# Fitting an antibody to a YcfA-like protein

An arginine on a strand of the target, a YcfA-like protein from Hyphomicrobiales, meets both aromatic and acidic side chains of the starting binder. That binder is an antibody Fv with a heavy chain (HC) and a light chain (LC).

Target sequence: MATKRDRFISELRAEAEARNLPFRVAYGRGKGGHAMVYVGDRLTTLPSREIDPKTGRKIKKQLGLG

Starting binder: VH: EVQLVQSGAEVKKPGESLKISCKGSGYTFTFYFIGWVRQMPGKGLEWMGIIFPEDSETRYSPSFQGQVTISADKSITTAYLQWSSLKASDTAMYYCARALEPTTPAFAYWGQGTLVTVSS VL: DIVMTQTPLSSPVTLGQPASISCRSSQSLLLQDGTIQLSWLQQRPGQPPRLLIYKASTRFSGVPDRFSGSGAGTDFTLKISRVEAEDVGVYYCMQTLQLPLTFGGGTKVEIK

Folding the sequences together gives this model.
């Protein structure tokens, strides 16, 4: 079942693809841990839990998508 | 015990090709990216690029894009750095390094280095 | 590209005295999760680099507690509380906020 984080990752992938930027997710060790997202040359971590809209906008800005 | 063991020193002439290696052990090779770092004689450290060994995806520093090829063979837990045509300016020490964790991109584990000498 | 500037270039220190190394980044290294993407490396003469500090202030496993890192935003400091002979070498800061990953120019610590 897709988590709220999985849906947000899918959104980030779509936005990266629209901009023709490389996209990668690296998952942390252990179940439900942090993830590292690469969009082009930008990196950020994603929390393991729900990403509220304000946090989502800050993450996109850090990745150069917003 | 995490270890990165690099191939031995090389003495080459300009125009020759070279492929040096970095063998990882003591951990799951495909979980962590490997970076390559150049240190020219008497100079500081320069990041050359990283590879994600699971699918061999690479990211290069702009200064090295097109100058070297980074690759990996996950079946033998080995990363590679190669030149198709060496220049005298490629004379340097080359290090491989592994990320601390998939989500912490600090270089926590380092190979012993491979000295490459290119002389005319 | 994020430019990393270290000072001083050389830090001669009397054995047993403290040393302080500064690193400045051309932009904030703060990630949205509150972590600071700044590492410190030590390179002893003739040896590969060794990780000392990551996330600005977290000591890597096996690193003596005389090494400490601090700073926020764009200004960072590595301190050695009491320099020992084995601390001779070159110290580099490194940012891991974005690609290309970049290093400071290095600070040589030596015993006078």
């Amino acid at each position: 079942m897709a988590t709220k984080r999985d849906r947000f990752i899918s959104e980030l992938r779509a936005e990266a693809e629209a901009r023709n930027l490389p996209f990668r997710v690296a998952y942390g060790r252990g179940k439900g841990g942090h993830a590292m997202v690469y969009v082009g040359d930008r990196l950020t971590t994603l929390p393991s839990r729900e990403i509220d809209p304000k946090t989502g906008r800050k993450i996109k800005k850090q990745l150069g998508l917003g | 015990e995490v270890q990165l063991v690099q191939s031995g020193a090389e003495v080459k002439k300009p125009g020759e090709s070279l492929k040096i290696s970095c063998k990882g052990s003591g951990y799951t090779f495909t979980f962590y990216f490997i970076g390559w770092v150049r240190q020219m004689p008497g100079k500081g450290l320069e990041w050359m690029g990283i590879i994600f060994p699971e699918d061999s995806e690479t990211r290069y520093s702009p200064s090295f894009q097109g100058q070297v090829t980074i690759s990996a063979d996950k079946s033998i837990t080995t990363a590679y750095l190669q030149w198709s045509s060496l220049k005298a300016s490629d004379t340097a020490m080359y290090y491989c390094a592994r990320a601390l964790e998939p989500t912490t991109p600090a270089f926590a584990y380092w190979g012993q280095g491979t000295l490459v000498t290119v002389s005319s | 590209d994020i430019v990393m500037t270290q000072t001083p270039l050389s830090s001669p220190v009397t054995l047993g005295q403290p040393a302080s190394i500064s690193c400045r980044s051309s932009q904030s290294l703060l990630l949205q999760d509150g972590t600071i993407q700044l590492s410190w490396l030590q390179q002893r003469p003739g040896q590969p680099p060794r990780l000392l500090i990551y996330k600005a202030s977290t000591r890597f496993s096996g690193v003596p507690d005389r090494f400490s890192g601090s700073g926020a935003g764009t200004d960072f400091t590595l301190k050695i509380s009491r320099v020992e002979a084995e601390d001779v070498g070159v110290y580099y800061c490194m940012q891991t906020l974005q690609l290309p990953l970049t290093f400071g120019g290095g600070t040589k610590v030596e015993i006078k």

All structures and binding effects described here are computed, and none has been measured. Binder residues carry HC or LC and are numbered sequentially along each chain, not by an antibody convention. Each design is made from, and compared with, the best so far, called the incumbent.

## 1. HC E101->Y

Problem: What happens when tyrosine replaces a glutamate in CDR-H3?

Solution: HC E101->Y ranks far worse. The glutamate only grazes target R29, and the variant cannot be placed on the target with confidence. Lost charge attraction or an oversized ring could be responsible, but so light a contact does not settle it.

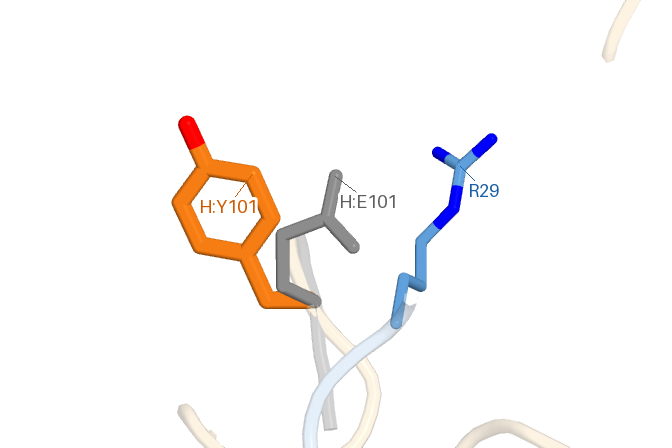
HC E101->Y laid onto the incumbent's pose, with the old side chain gray, the new one orange and target R29 blue. The close-ups each come from a single predicted structure, whose polar contacts are dashed; the description keeps to bonds found in a majority of the models.

## 2. LC L31->F

Problem: How does phenylalanine compare with leucine at this CDR-L1 position?

Solution: Predicted affinity falls sharply with LC L31->F. The leucine rests against target T44, T45 and Q62, whereas the variant has no reliable pose. The larger, stiffer ring may not fit the loop's present arrangement.

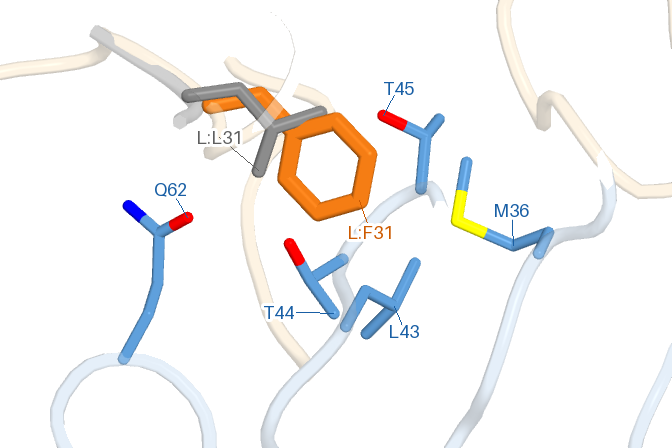
LC L31->F laid onto the incumbent's pose, near target M36, L43, T44, T45 and Q62.

## 3. HC F52->W

Problem: What does a larger aromatic ring do in CDR-H2?

Solution: HC F52->W ranks better, and this design becomes the incumbent. Both side chains lie against target R24 and Y38. With the partners unchanged, the gain plausibly comes from the broader indole, which suits stacking against arginine's flat, charged end and packing beside tyrosine.

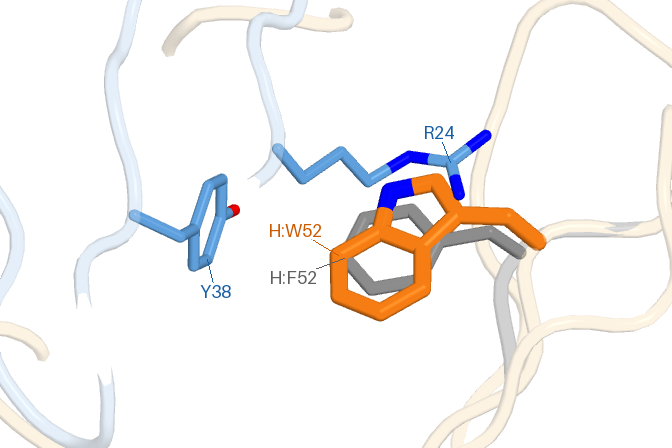
HC F52->W beside target R24 and Y38.

## 4. HC W52->Q

Problem: How does a polar amide fare at the same position?

Solution: HC W52->Q is predicted to be very harmful, so tryptophan stays. The ring that covers target R24 and Y38 is gone, and no convincing complex emerges. The order of tryptophan, phenylalanine, then glutamine suggests that this patch rewards aromatic surface.

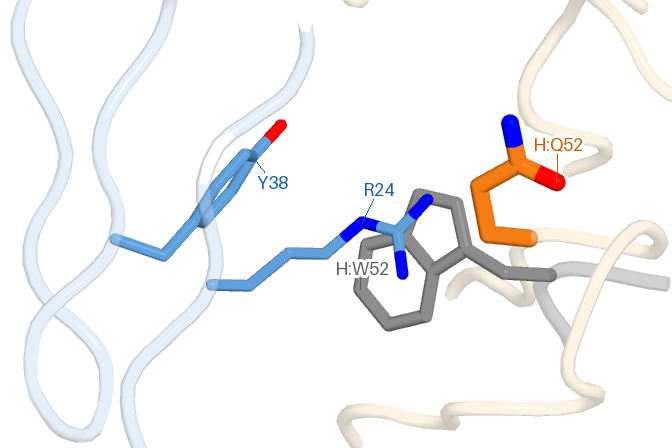
HC W52->Q beside target R24 and Y38.

## 5. LC L31->F

Problem: What does this phenylalanine do with HC W52 in place?

Solution: LC L31->F again ranks far worse and is dropped. The incumbent's leucine touches target T44, while the variant's placement is uncertain. The heavy-chain mutation apparently does little to help this light-chain loop accommodate a ring.

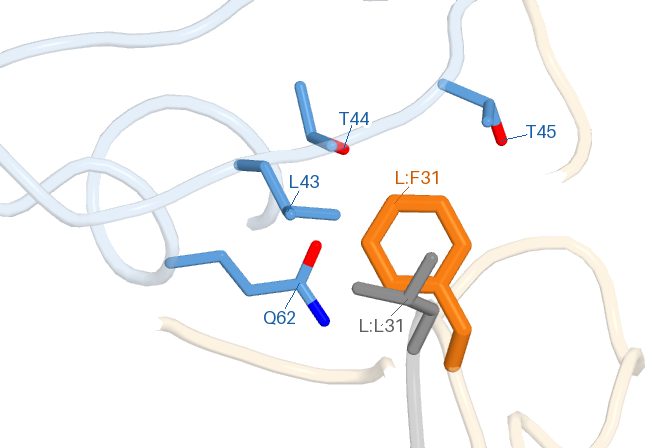
LC L31->F near target L43, T44, T45 and Q62.

## 6. LC L30->A

Problem: What follows from trimming the neighbouring CDR-L1 leucine to alanine?

Solution: LC L30->A is predicted to be harmless, but brings no clear gain and is not kept. Either residue hydrogen-bonds to target Q62 through its backbone, which may explain why the side chain is dispensable. Nearby, LC L31 gains packing against target T45 while LC D33 loses it.

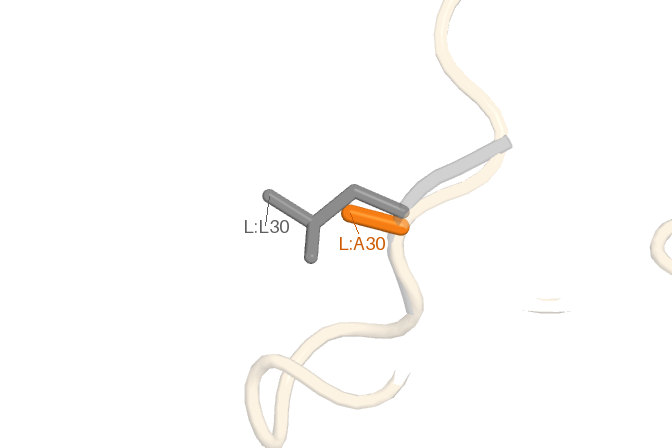
LC L30->A, with no target residue near enough to draw.

## 7. HC P102->I

Problem: How does isoleucine compare with proline in CDR-H3?

Solution: Predicted affinity is lower with HC P102->I, so proline remains. Proline leans on target R29, while isoleucine meets target Y27 and G28 instead. The new contacts seem a poor trade, and removing proline's backbone constraint may also loosen the loop.

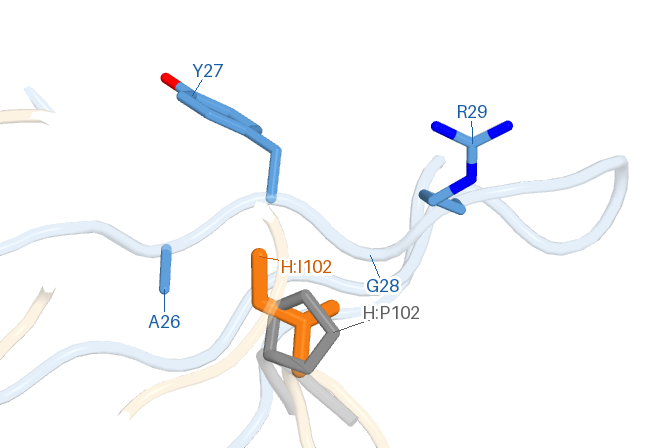
HC P102->I near target A26, Y27, G28 and R29.

## 8. HC D55->Y

Problem: What happens when a CDR-H2 aspartate becomes tyrosine?

Solution: The HC D55->Y design ranks far worse. Aspartate forms a salt bridge with target R24, and the variant yields no dependable pose. A neutral ring cannot supply that charge pairing, which is a likely reason for the drop.

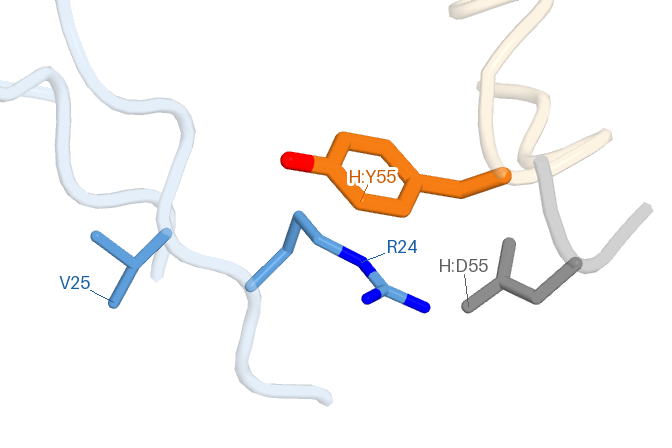
HC D55->Y near target R24 and V25.

## 9. LC L97->S

Problem: What does a small polar residue do in place of a CDR-L3 leucine?

Solution: Predicted affinity rises with LC L97->S, which joins HC W52 in the incumbent. Leucine and serine both just brush target L43, so the contacts do not explain the gain. An indirect effect on loop shape is possible.

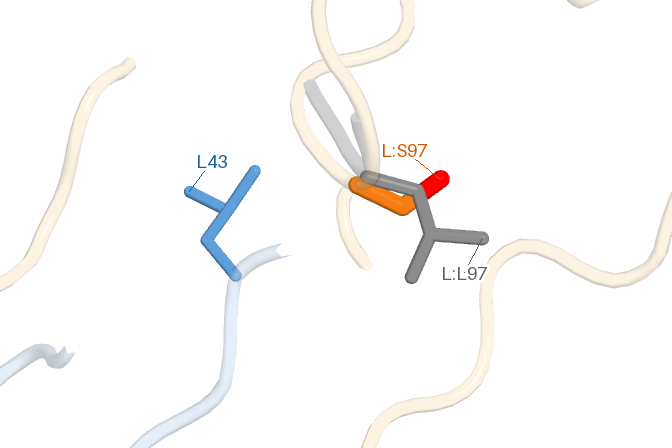
LC L97->S beside target L43.

## 10. HC E54->L

Problem: How does a hydrophobic side chain fare in place of this CDR-H2 glutamate?

Solution: With HC E54->L, predicted affinity is much lower, and the incumbent stands. The glutamate has no lasting contact with the target, yet the leucine variant cannot be positioned reliably. Direct contacts give no explanation, though negative charge near target R24 may help from a distance.

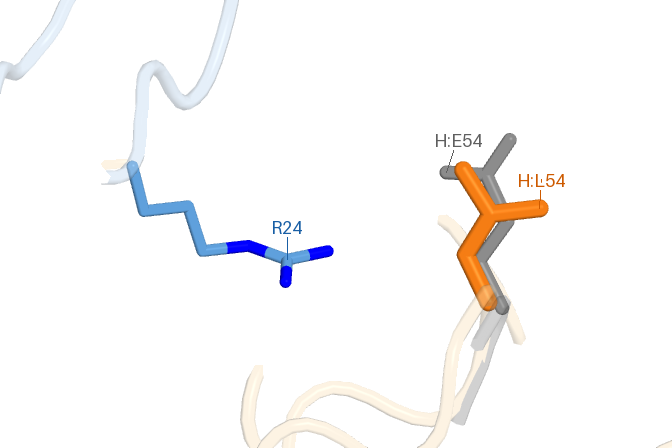
HC E54->L laid onto the incumbent's pose, near target R24.

## 11. HC R59->S

Problem: What follows from shortening a CDR-H2 arginine to serine?

Solution: HC R59->S is predicted to be strongly harmful. The arginine skims target P22, F23, R24 and G40, and with serine the binding arrangement is unclear. Its reach across this surface, or its support of the binder's own loops, may matter more than those faint contacts suggest.

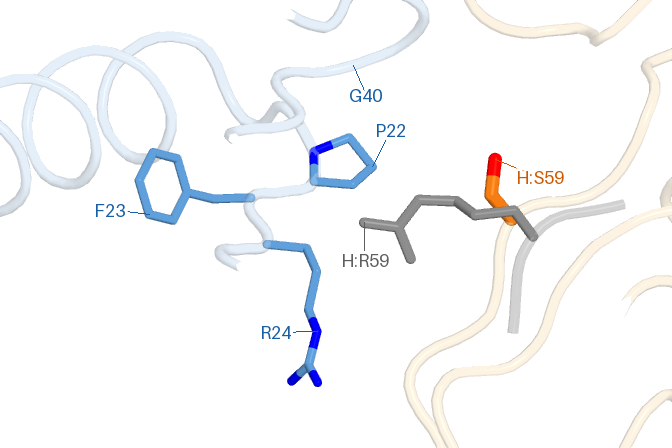
HC R59->S near target P22, F23, R24 and G40.

## 12. HC E54->D

Problem: How does a shorter acid compare with HC E54?

Solution: HC E54->D ranks about the same, so glutamate is retained. Unlike glutamate, aspartate forms a salt bridge with target R24, and HC R59 also settles against target P22. Added contacts thus need not improve a design. Set beside the leucine result, this suggests that charge or polarity matters more here than length.

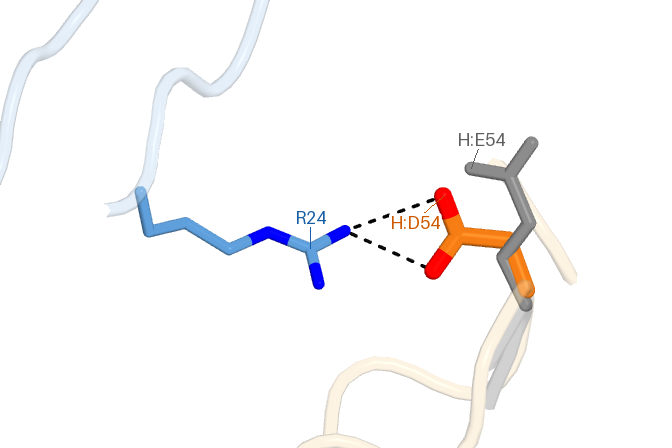
HC E54->D beside target R24.

## 13. HC E57->Y

Problem: What does tyrosine do in place of another CDR-H2 glutamate?

Solution: Predicted affinity falls with HC E57->Y, and the mutation is set aside. Glutamate both lies against target R24 and pairs with its charge, whereas tyrosine keeps only the packing. HC R59 gains contact with target P22 and a salt bridge to target D41, but these apparently do not make up the loss.

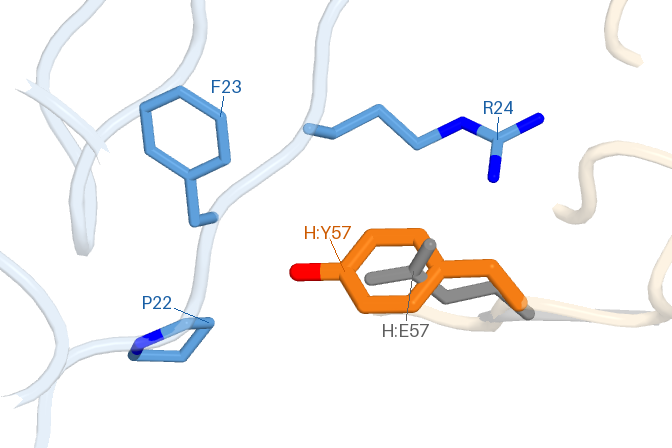
HC E57->Y near target P22, F23 and R24.

## 14. LC L30->A

Problem: How does this alanine fare with LC S97 present?

Solution: This time LC L30->A is predicted to be helpful, and it enters the incumbent. The backbone hydrogen bond to target Q62 persists, while LC Q32 gains packing against target T44 and HC R59 against target P22. Only LC S97 distinguishes this design from design 6, so the two smaller side chains may together let the light-chain loops sit differently.

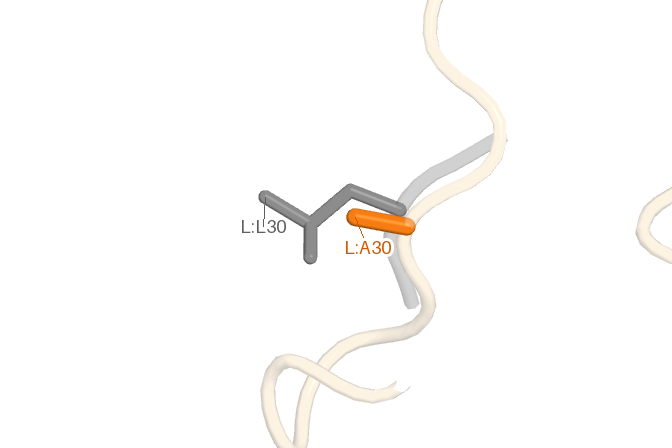
LC L30->A, with no target residue within drawing range.

## 15. LC L31->F

Problem: What does this phenylalanine do alongside LC A30 and LC S97?

Solution: LC L31->F leaves predicted affinity about level, so leucine stays. Leucine contacts target M36 and T44, and the ring keeps these while reaching target L43 and T45. HC P105 also picks up target M36. The smaller light-chain residues may make room for the ring, though neither is tested separately with it.

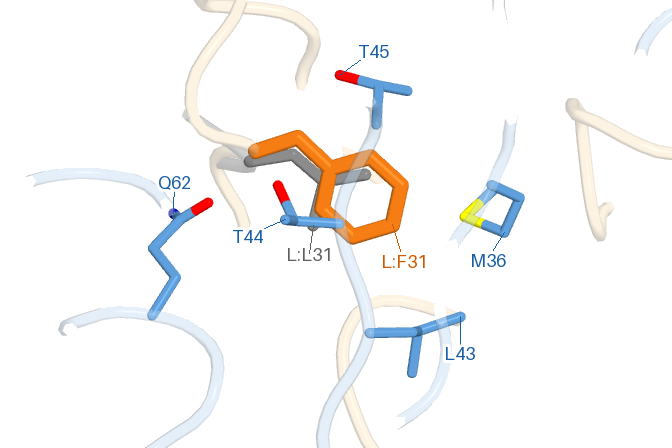
LC L31->F near target M36, L43, T44, T45 and Q62.

## The resulting binder

The best overall is design 14, which carries HC F52->W, LC L97->S and LC L30->A. It ranks far better than the start, and its interface is predicted with moderate confidence.

Final binder: VH: EVQLVQSGAEVKKPGESLKISCKGSGYTFTFYFIGWVRQMPGKGLEWMGIIWPEDSETRYSPSFQGQVTISADKSITTAYLQWSSLKASDTAMYYCARALEPTTPAFAYWGQGTLVTVSS VL: DIVMTQTPLSSPVTLGQPASISCRSSQSLALQDGTIQLSWLQQRPGQPPRLLIYKASTRFSGVPDRFSGSGAGTDFTLKISRVEAEDVGVYYCMQTSQLPLTFGGGTKVEIK

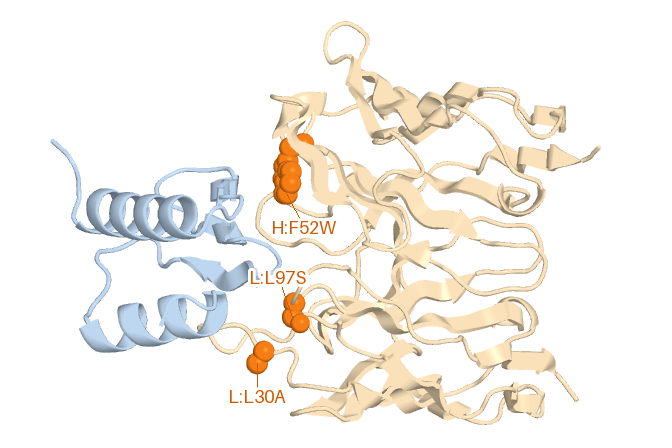
The whole final complex, with the target pale blue, the binder pale orange and side chains that differ from the start as orange spheres.

## What this target wants

Around target R24 and Y38, the predictions favor a broad aromatic ring with acids nearby: HC W52 for packing, and HC D55 and HC E57 for salt bridges to the arginine. Either acid serves at HC 54. They also prefer the long HC R59 beside target P22 and the rigid HC P102 against target R29.

In the modelled light chain, LC L31 covers target M36 and T44, LC Q32 hydrogen-bonds to both the target's T44 strand and its K58 helix, and LC D33 bonds to target T45. LC A30 and LC L99 use their backbones to engage target Q62 and D41, respectively. Small side chains are favored at LC 97 and, once serine is there, at LC 30.

The predictions argue against replacing the tested heavy-chain acids with bulky neutral residues, removing the ring at HC 52, or cutting HC R59 back to serine. They also disfavor phenylalanine at LC 31 while LC 30 and LC 97 are both leucine, and show no benefit from it even when both are small.